# Tuning a nanobody against a pyridoxamine 5'-phosphate oxidase domain protein

The target is a pyridoxamine 5'-phosphate oxidase N-terminal domain-containing protein, possibly just one domain of it: MVMALPQSVKKILQDKTYGHVVTRNADGTPQVTMVWMDVEGDEVLFNTAEGRLKPKNLRRDPRVIVSVQDRNDPQSHMVLHGKASVTEAGADQHIDKLAKRFLGADKYPFRRPGEKRLIVRIKVDRIGGYGPKMQPWT

The starting binder is a 114-residue nanobody: DVQLQESGGGLVQAGGSLRLSCAASGSDLPDLLVGWWRQAPGKEREFVARILLEAYIKLADSVKGRFTISIDSAENTLALQMNRLKPEDTAVYYCFAYVIREYWGQGTQVTVSS

This is the structural model for those sequences.
């Protein structure tokens, strides 16, 4: 069941926040990678590229888990559970936005000719972990 | 599983350059923590360089200013450009990747003659 994100969660995801994304490989084993996090409305976002394992995994099995530690309070962490969708529209602008936030660069400097960027959008249905003062995220 | 294969080692004179390459399969290097370690005869394996998310680079103090680490995402290869080589850089160089556990290549020999 998709939920609205608490404002406290959105504030963390709008900062320079890294997440560990868990997807499922075809053989059922987990793939875990780190990404630059983002949020738009009540959807959690990250950027990737066509041909990589993450989008292949998510198109086959959209179940996704993201683990996020608050960079300003390492004892605060959230575990986001949800379903992902993968889209190309707006992905070039999105990776440039992230490059500005995380690297201070106006454009993503590691783009290759012919590379197609993708946005992964996550509709969250459950949040685990503990926020400030060891309180659940609400 | 991730498989890693190094190449580009060899014999070079002091002051010279070499470019090591590590071909990867089973995962995409831009999404991983990847890098290089080396082991000289009679010594423990030591860290050389790593790169995370194509953007966050760390180099051992002994190689700063001389070595450059990079990823070619189109070829899914990791490179180590080694300039101004010294005899103390002589070692077997290993590519590594970290996912849930460490994955290592078989190593490539670099010999720097004086």
């Amino acid at each position: 069941m998709v939920m609205a994100l608490p404002q406290s969660v959105k504030k963390i995801l709008q900062d320079k926040t890294y997440g560990h994304v868990v997807t499922r490989n075809a053989d059922g084993t987990p793939q875990v990678t780190m990404v630059w996090m983002d949020v738009e409305g009540d959807e959690v976002l990250f950027n990737t590229a066509e041909g990589r394992l993450k989008p292949k995994n998510l198109r086959r099995d959209p179940r996704v888990i993201v683990s996020v530690q608050d960079r300003n309070d390492p004892q605060s962490h959230m575990v986001l559970h949800g379903k992902a969708s993968v889209t190309e529209a707006g992905a070039d602008q999105h990776i440039d936005k992230l490059a500005k936030r995380f690297l201070g660069a106006d454009k993503y400097p590691f783009r290759r000719p012919g590379e197609k960027r993708l946005i992964v959008r996550i509709k969250v249905d459950r949040i685990g972990g503990y926020g400030p003062k060891m309180q659940p995220w609400t | 599983d991730v498989q890693l294969q190094e190449s580009g080692g060899g014999l070079v004179q002091a002051g010279g350059s070499l470019r090591l390459s590590c071909a990867a399969s089973g995962s995409d290097l831009p999404d991983l923590l990847v890098g290089w370690w080396r082991q000289a005869p009679g010594k423990e394996r030591e860290f050389v360089a790593r790169i995370l998310l194509e953007a966050y680079i760390k180099l051992a103090d002994s190689v700063k200013g001389r070595f450059t680490i990079s990823i070619d995402s189109a070829e899914n290869t990791l490179a180590l450009q080694m300039n101004r080589l010294k005899p103390e850089d002589t070692a077997v160089y290993y590519c590594f990747a970290y996912v849930i556990r460490e994955y290592w290549g078989q190593g490539t020999q670099v010999t720097v003659s004086s």

Residues are numbered sequentially along each chain, not by an antibody scheme. All structures and binding effects here are computed predictions, not laboratory findings.

The site on the target spans strand residues (Tyr18, His20 and Gln31 through Trp36), helical residues (Leu53, Lys54, Phe102 and Leu103) and loop residues (including Arg52, Tyr108, Phe110 and Arg112). The nanobody's CDR1 loop brings Asp28 and Asp31 to the basic patch around target Arg52 and Lys54. Its CDR2 loop covers a largely hydrophobic surface, from target Tyr18 and Met34 to Leu103 and Phe110, and its framework residue Asp72 pairs with target Arg112.

Each variant is compared with the parent sequence, meaning the best design up to that point.

## 1. Position 56

With tryptophan in place of Tyr56 in CDR2, the nanobody is predicted to bind worse. The tyrosine hydrogen-bonds to target Tyr18 and Trp36 and rests against Tyr18 and Leu103. Tryptophan is larger and lacks the hydroxyl, so it may fit this partly polar niche poorly. That remains an inference, because the variant has no reliable modelled pose.

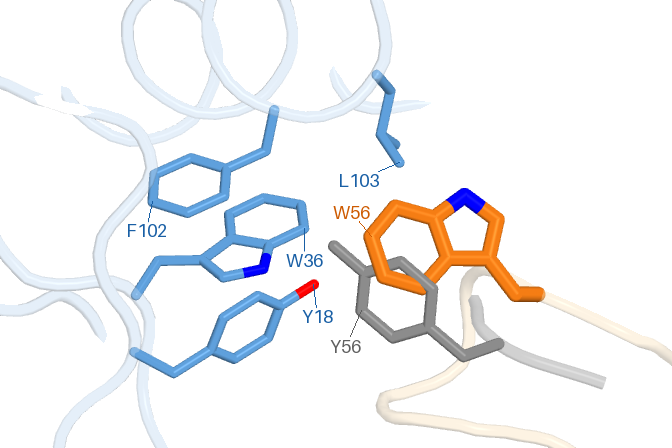
Tryptophan in place of Tyr56 near target Tyr18, Trp36, Phe102 and Leu103, with the old side chain gray, the new one orange and target residues blue. These views use one predicted model apiece and draw its polar contacts as dashes; the discussion ignores those that don't recur across predictions.

## 2. Position 52

Isoleucine in place of Leu52 in CDR2 leaves predicted binding about the same. Leucine lies against target Met34, whereas isoleucine, which branches closer to the backbone, only grazes it. Elsewhere, binder Asp31 gains a backbone hydrogen bond with Met34 and binder Leu53 reaches target Trp36, perhaps offsetting the loss. The parent sequence stays.

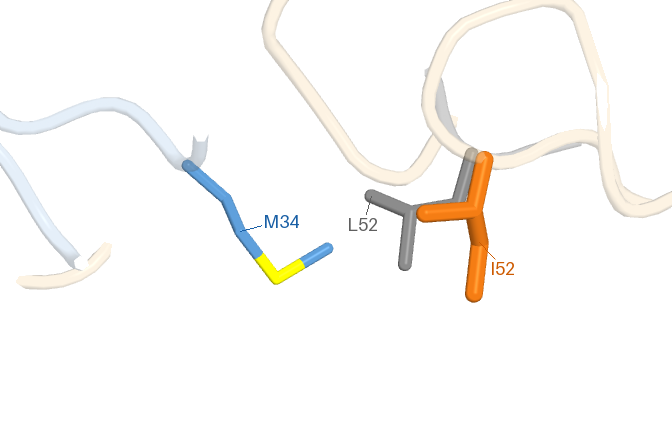
Isoleucine in place of Leu52 beside target Met34.

## 3. Positions 28, 53 and 56

This variant has tryptophan in place of Asp28, tyrosine in place of Leu53 and leucine in place of Tyr56, and it underperforms in silico. In the parent, Asp28 lies along target Arg52 and hydrogen-bonds to the backbone of target Leu53, while the binder's own Leu53 touches target Tyr18 and Met34. The mutations remove a charge, add bulk and give up Tyr56's hydroxyl. The new pose is uncertain, and no single mutation can be blamed.

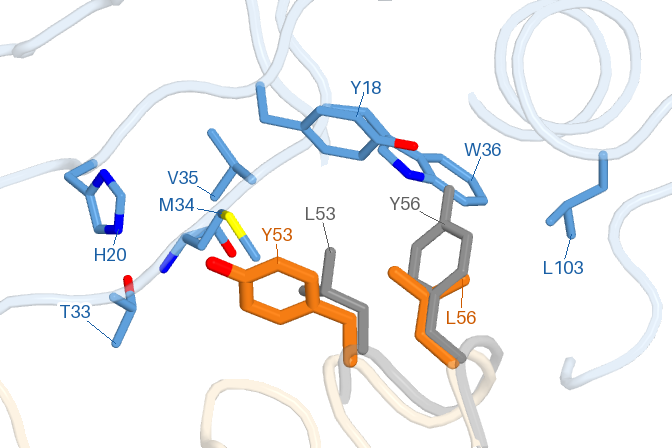
Leucine in place of Tyr56 and tyrosine in place of Leu53, laid onto the parent's pose near target Tyr18, Met34, Trp36 and Leu103.

## 4. Positions 26, 31 and 53

Proline in place of Gly26, serine in place of Asp31 and isoleucine in place of Leu53 together give a binder expected to be weaker. Asp31 forms salt bridges with target Arg52 and Lys54, which neutral serine cannot reproduce. Proline may also constrain CDR1, and isoleucine may sit differently on target Tyr18 and Met34. With no dependable pose, all of these remain possibilities.

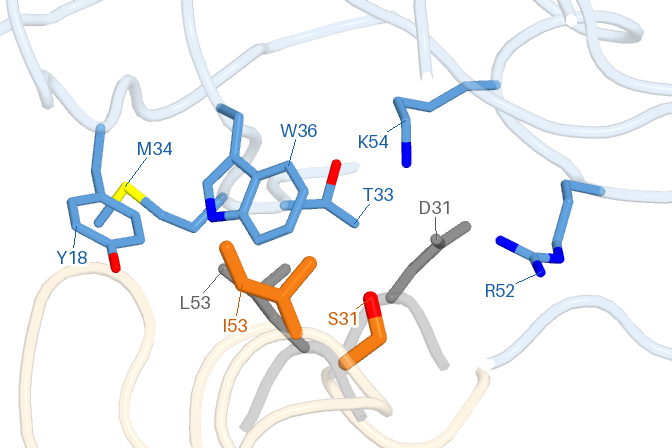
Isoleucine in place of Leu53 and serine in place of Asp31 near target Tyr18, Met34, Arg52 and Lys54.

## 5. Position 28

Glutamate in place of Asp28 in CDR1 is predicted to destabilize the complex. The charge is unchanged, but the side chain is one carbon longer. Although the variant cannot be placed with confidence, this suggests that reach matters: aspartate may be just the length to meet the backbone of target Leu53 while lying along Arg52.

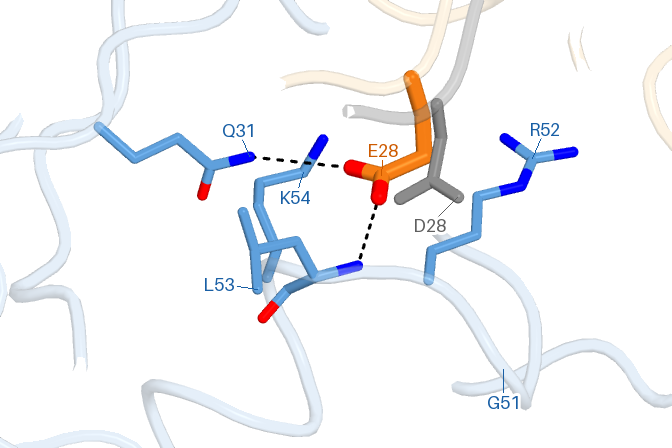
Glutamate in place of Asp28 near target Arg52, Leu53 and Lys54.

## 6. Positions 28, 32 and 53

Combining glutamate in place of Asp28, arginine in place of Leu32 and phenylalanine in place of Leu53 yields a variant predicted to bind worse. Leu32 only brushes target Thr33, and Leu53 meets target Tyr18 and Met34. Where their replacements sit is unresolved. Since Glu28 is unfavorable alone, the result says little about the other two mutations.

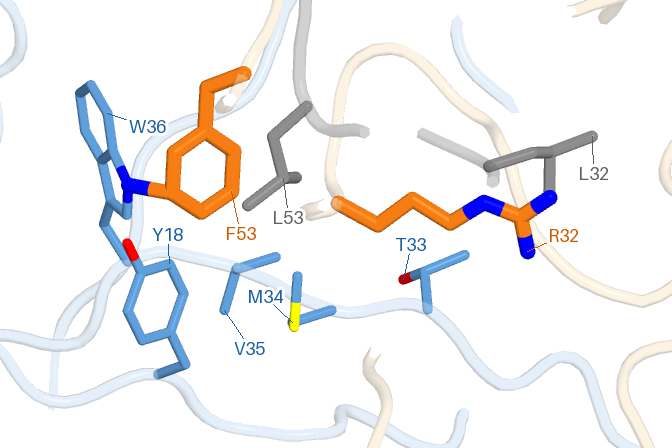
Phenylalanine in place of Leu53 and arginine in place of Leu32 near target Tyr18, Thr33, Met34 and Trp36.

## 7. Position 54

The variant with asparagine in place of Glu54 in CDR2 underperforms in silico. Glutamate hydrogen-bonds to target Tyr108 and lies against Phe110. Asparagine is shorter and may offer too little nonpolar surface to that aromatic ring, though no trustworthy pose is available to check this.

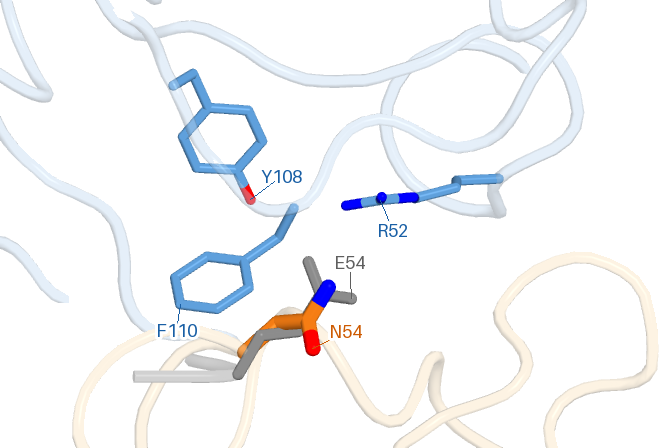
Asparagine in place of Glu54 near target Arg52, Tyr108 and Phe110.

## 8. Positions 28 and 99

With proline in place of Asp28 and glycine in place of Val99, the nanobody is expected to be a weaker binder. Proline cannot make aspartate's side-chain hydrogen bond to the target backbone. Glycine removes a light touch on target Val32 and may loosen CDR3. The pose is again uncertain, and the two effects cannot be separated.

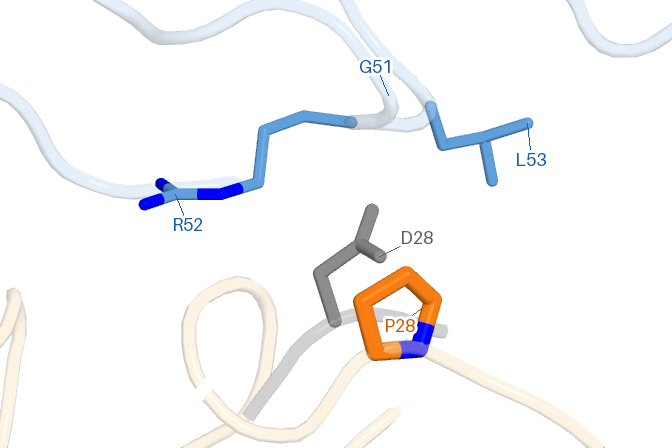
Proline in place of Asp28 near target Gly51, Arg52 and Leu53.

## 9. Positions 30, 53 and 55

Phenylalanine in place of Pro30, serine in place of Leu53 and valine in place of Ala55 are jointly predicted to destabilize the complex. In the parent, Pro30 meets target Arg52, Leu53 covers target Tyr18 and Met34, and Ala55 nestles against target Leu103 and Phe110. Serine sacrifices hydrophobic surface, while the other two add bulk at existing contacts. Any could contribute, and no convincing pose emerges to tell them apart.

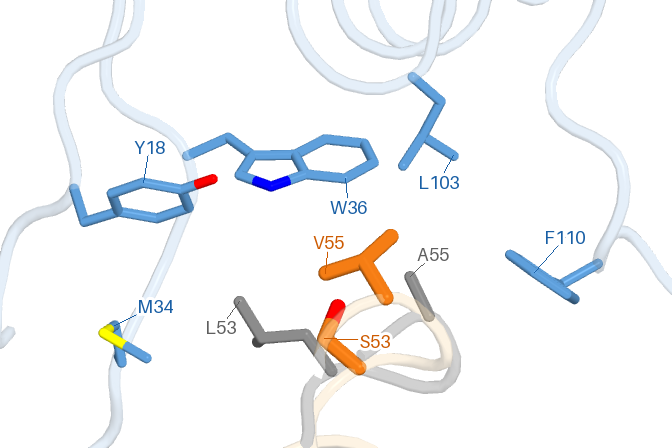
Valine in place of Ala55 and serine in place of Leu53, laid onto the parent's pose near target Tyr18, Met34, Leu103 and Phe110.

## 10. Position 98

Arginine in place of Tyr98 in CDR3 is predicted to bind better. Neither side chain makes a persistent contact with the target, so the contacts do not explain the gain, though an indirect effect on the loop is possible. This variant becomes the parent sequence.

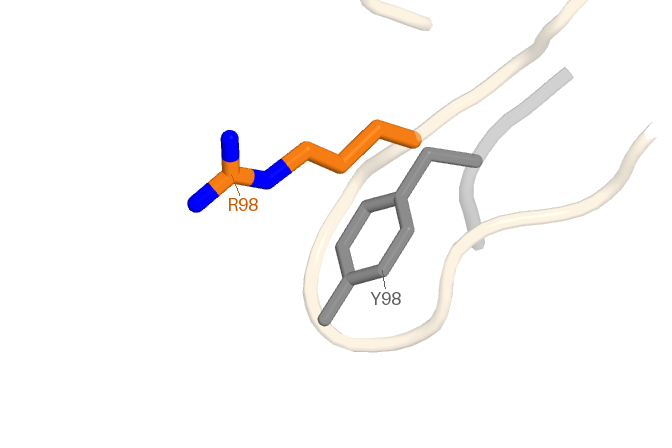
Arginine in place of Tyr98, with no target residue close enough to be drawn.

## 11. Positions 99 and 100

With alanine in place of Val99 and leucine in place of Ile100, the variant outperforms its parent by a wide margin in silico. Both old residues lean on target Val32. Afterwards Ala99 has no consistent contact, while Leu100 spans target Pro30 and Val32. A smaller neighbor may let leucine settle across this hydrophobic patch, but neither mutation is tested alone. Both are carried forward.

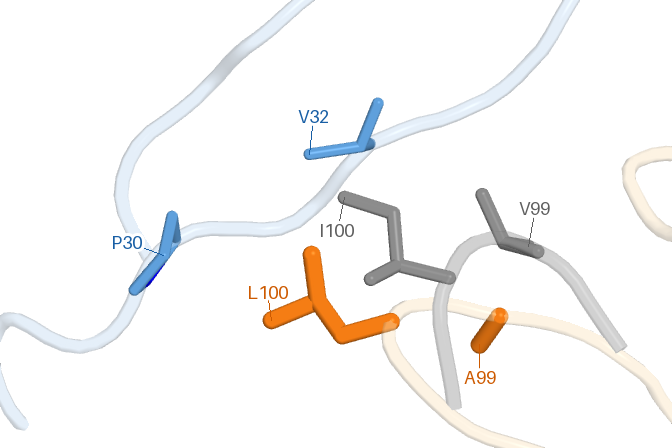
Leucine in place of Ile100 and alanine in place of Val99 near target Pro30 and Val32, with the old binder laid onto the new pose.

## 12. Positions 33 and 54

Isoleucine in place of Leu33 and methionine in place of Glu54 make little difference to predicted binding. Binder position 33 has no lasting target contact either way. In this parent, Glu54 forms a salt bridge with target Arg52 besides meeting Tyr108 and Phe110, and methionine keeps only the Phe110 contact. Given the asparagine result, a long side chain against Phe110 may matter more than the polar bonds. The parent sequence is unchanged.

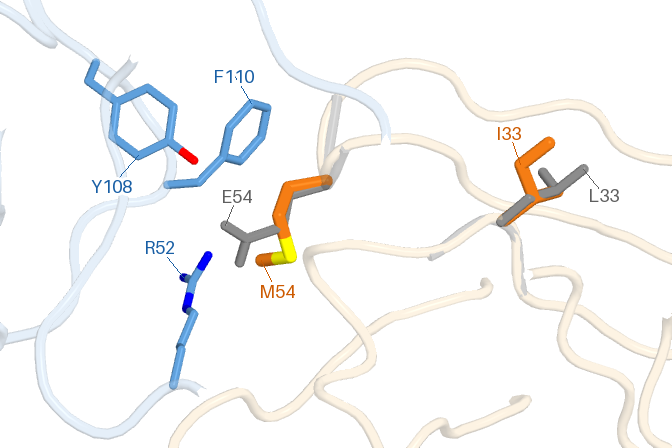
Methionine in place of Glu54 and isoleucine in place of Leu33, shown with target Arg52, Tyr108 and Phe110.

## 13. Positions 27, 32 and 54

Threonine in place of Ser27, methionine in place of Leu32 and methionine in place of Glu54 together are predicted to stabilize the complex. Thr27 skims target Gln31, Thr33 and Leu53, where serine skims only Gln31. The light contact at binder position 32 shifts from target Thr33 to Val32, and Met54 again keeps Phe110 but not the polar bonds.

Elsewhere, binder Asp31 gains a backbone hydrogen bond with target Met34, and binder Ala99 settles against target Val32 and Thr33, although Tyr56 loses its hydrogen bond to target Trp36. A closer fit along the target strand may explain the gain, which cannot be credited to one mutation. All three enter the parent sequence.

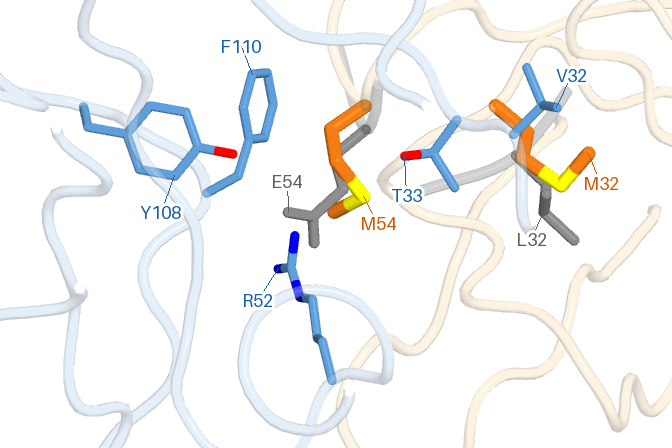
Methionine in place of both Glu54 and Leu32, shown with target Val32, Thr33, Arg52, Tyr108 and Phe110.

## 14. Position 32

Tryptophan in place of Met32 in CDR1 is expected to make a much weaker binder. Like methionine, it hardly meets the target, grazing Thr33 instead of Val32. However, Asp31's backbone bond to target Met34 disappears, as do Ala99's contacts with target Val32 and Thr33. The bulky ring may push these loops off the strand, and Tyr56 regaining its bond to target Trp36 does not compensate. Met32 stays.

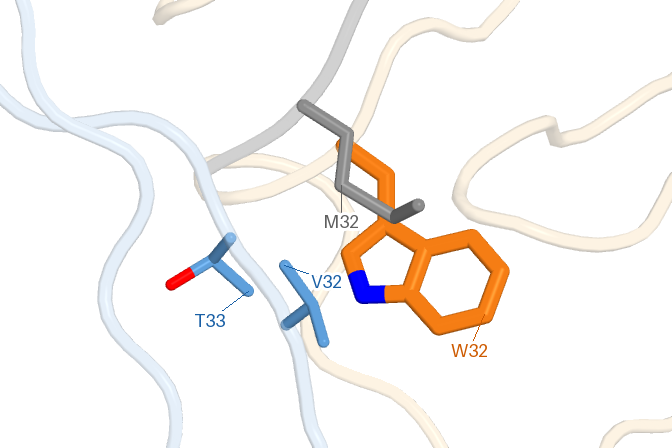
Tryptophan in place of Met32 near target Val32 and Thr33.

## 15. Positions 26 and 55

With valine in place of Gly26 and tryptophan in place of Ala55, the nanobody is predicted to bind far worse. Val26 adds faint contacts with target Asn25 and Gln31 to glycine's touch on target Leu53. Trp55 meets the same target Leu103 and Phe110 as alanine, but neighboring Tyr56 no longer rests against target Trp36. Crowding in CDR2 is plausible, as is strain from losing a flexible glycine, and the two cannot be distinguished.

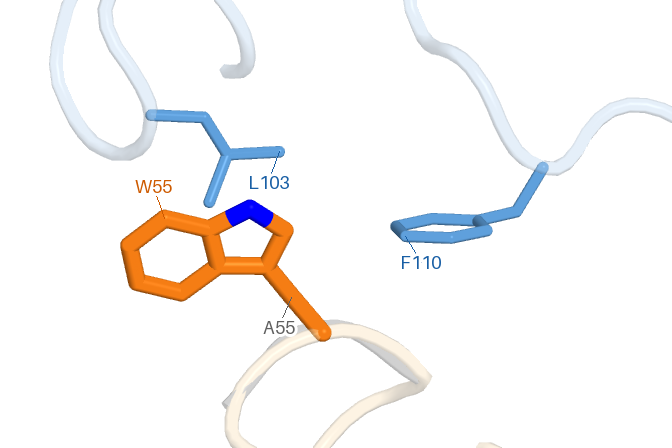
Tryptophan in place of Ala55 beside target Leu103 and Phe110.

## The final design and what the target favors

The best design overall is variant 13: DVQLQESGGGLVQAGGSLRLSCAASGTDLPDMLVGWWRQAPGKEREFVARILLMAYIKLADSVKGRFTISIDSAENTLALQMNRLKPEDTAVYYCFARALREYWGQGTQVTVSS

It carries Thr27, Met32, Met54, Arg98, Ala99 and Leu100. It is predicted to bind far better than the starting nanobody, and its interface is modelled with confidence.

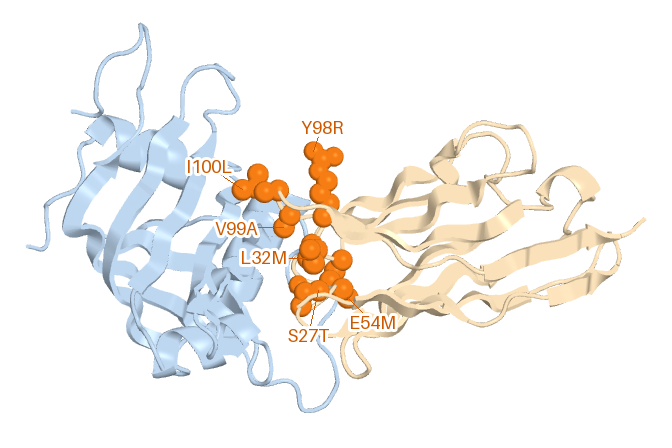
The whole final complex, with the target pale blue, the binder pale orange and side chains that differ from the start as orange spheres.

The predictions favor short acidic side chains at the target's basic patch: binder Asp28 along Arg52 and the Leu53 backbone, and Asp31 paired with Arg52 and Lys54. Binder Pro30 also lies against Arg52, and the untested Asp72 retains its salt bridge to target Arg112.

In CDR2, they favor aliphatic residues at 52 and 53 over target Met34 and Tyr18, a long side chain at 54 against Phe110, and tyrosine at 56 among Tyr18, Trp36, Phe102 and Leu103. In CDR3, they favor Ala99 with Leu100, which together cover target His20, Val32 and Thr33, along with Arg98 for reasons that remain unclear.

The mutations to avoid, by these predictions, are glutamate at 28, asparagine at 54 and tryptophan at 32 or 56. Larger residues at 55 are also suspect, though tested only in combinations. Overall, the modelled site prefers moderately sized side chains that let the loops lie close to the target strand from Val32 to Met34.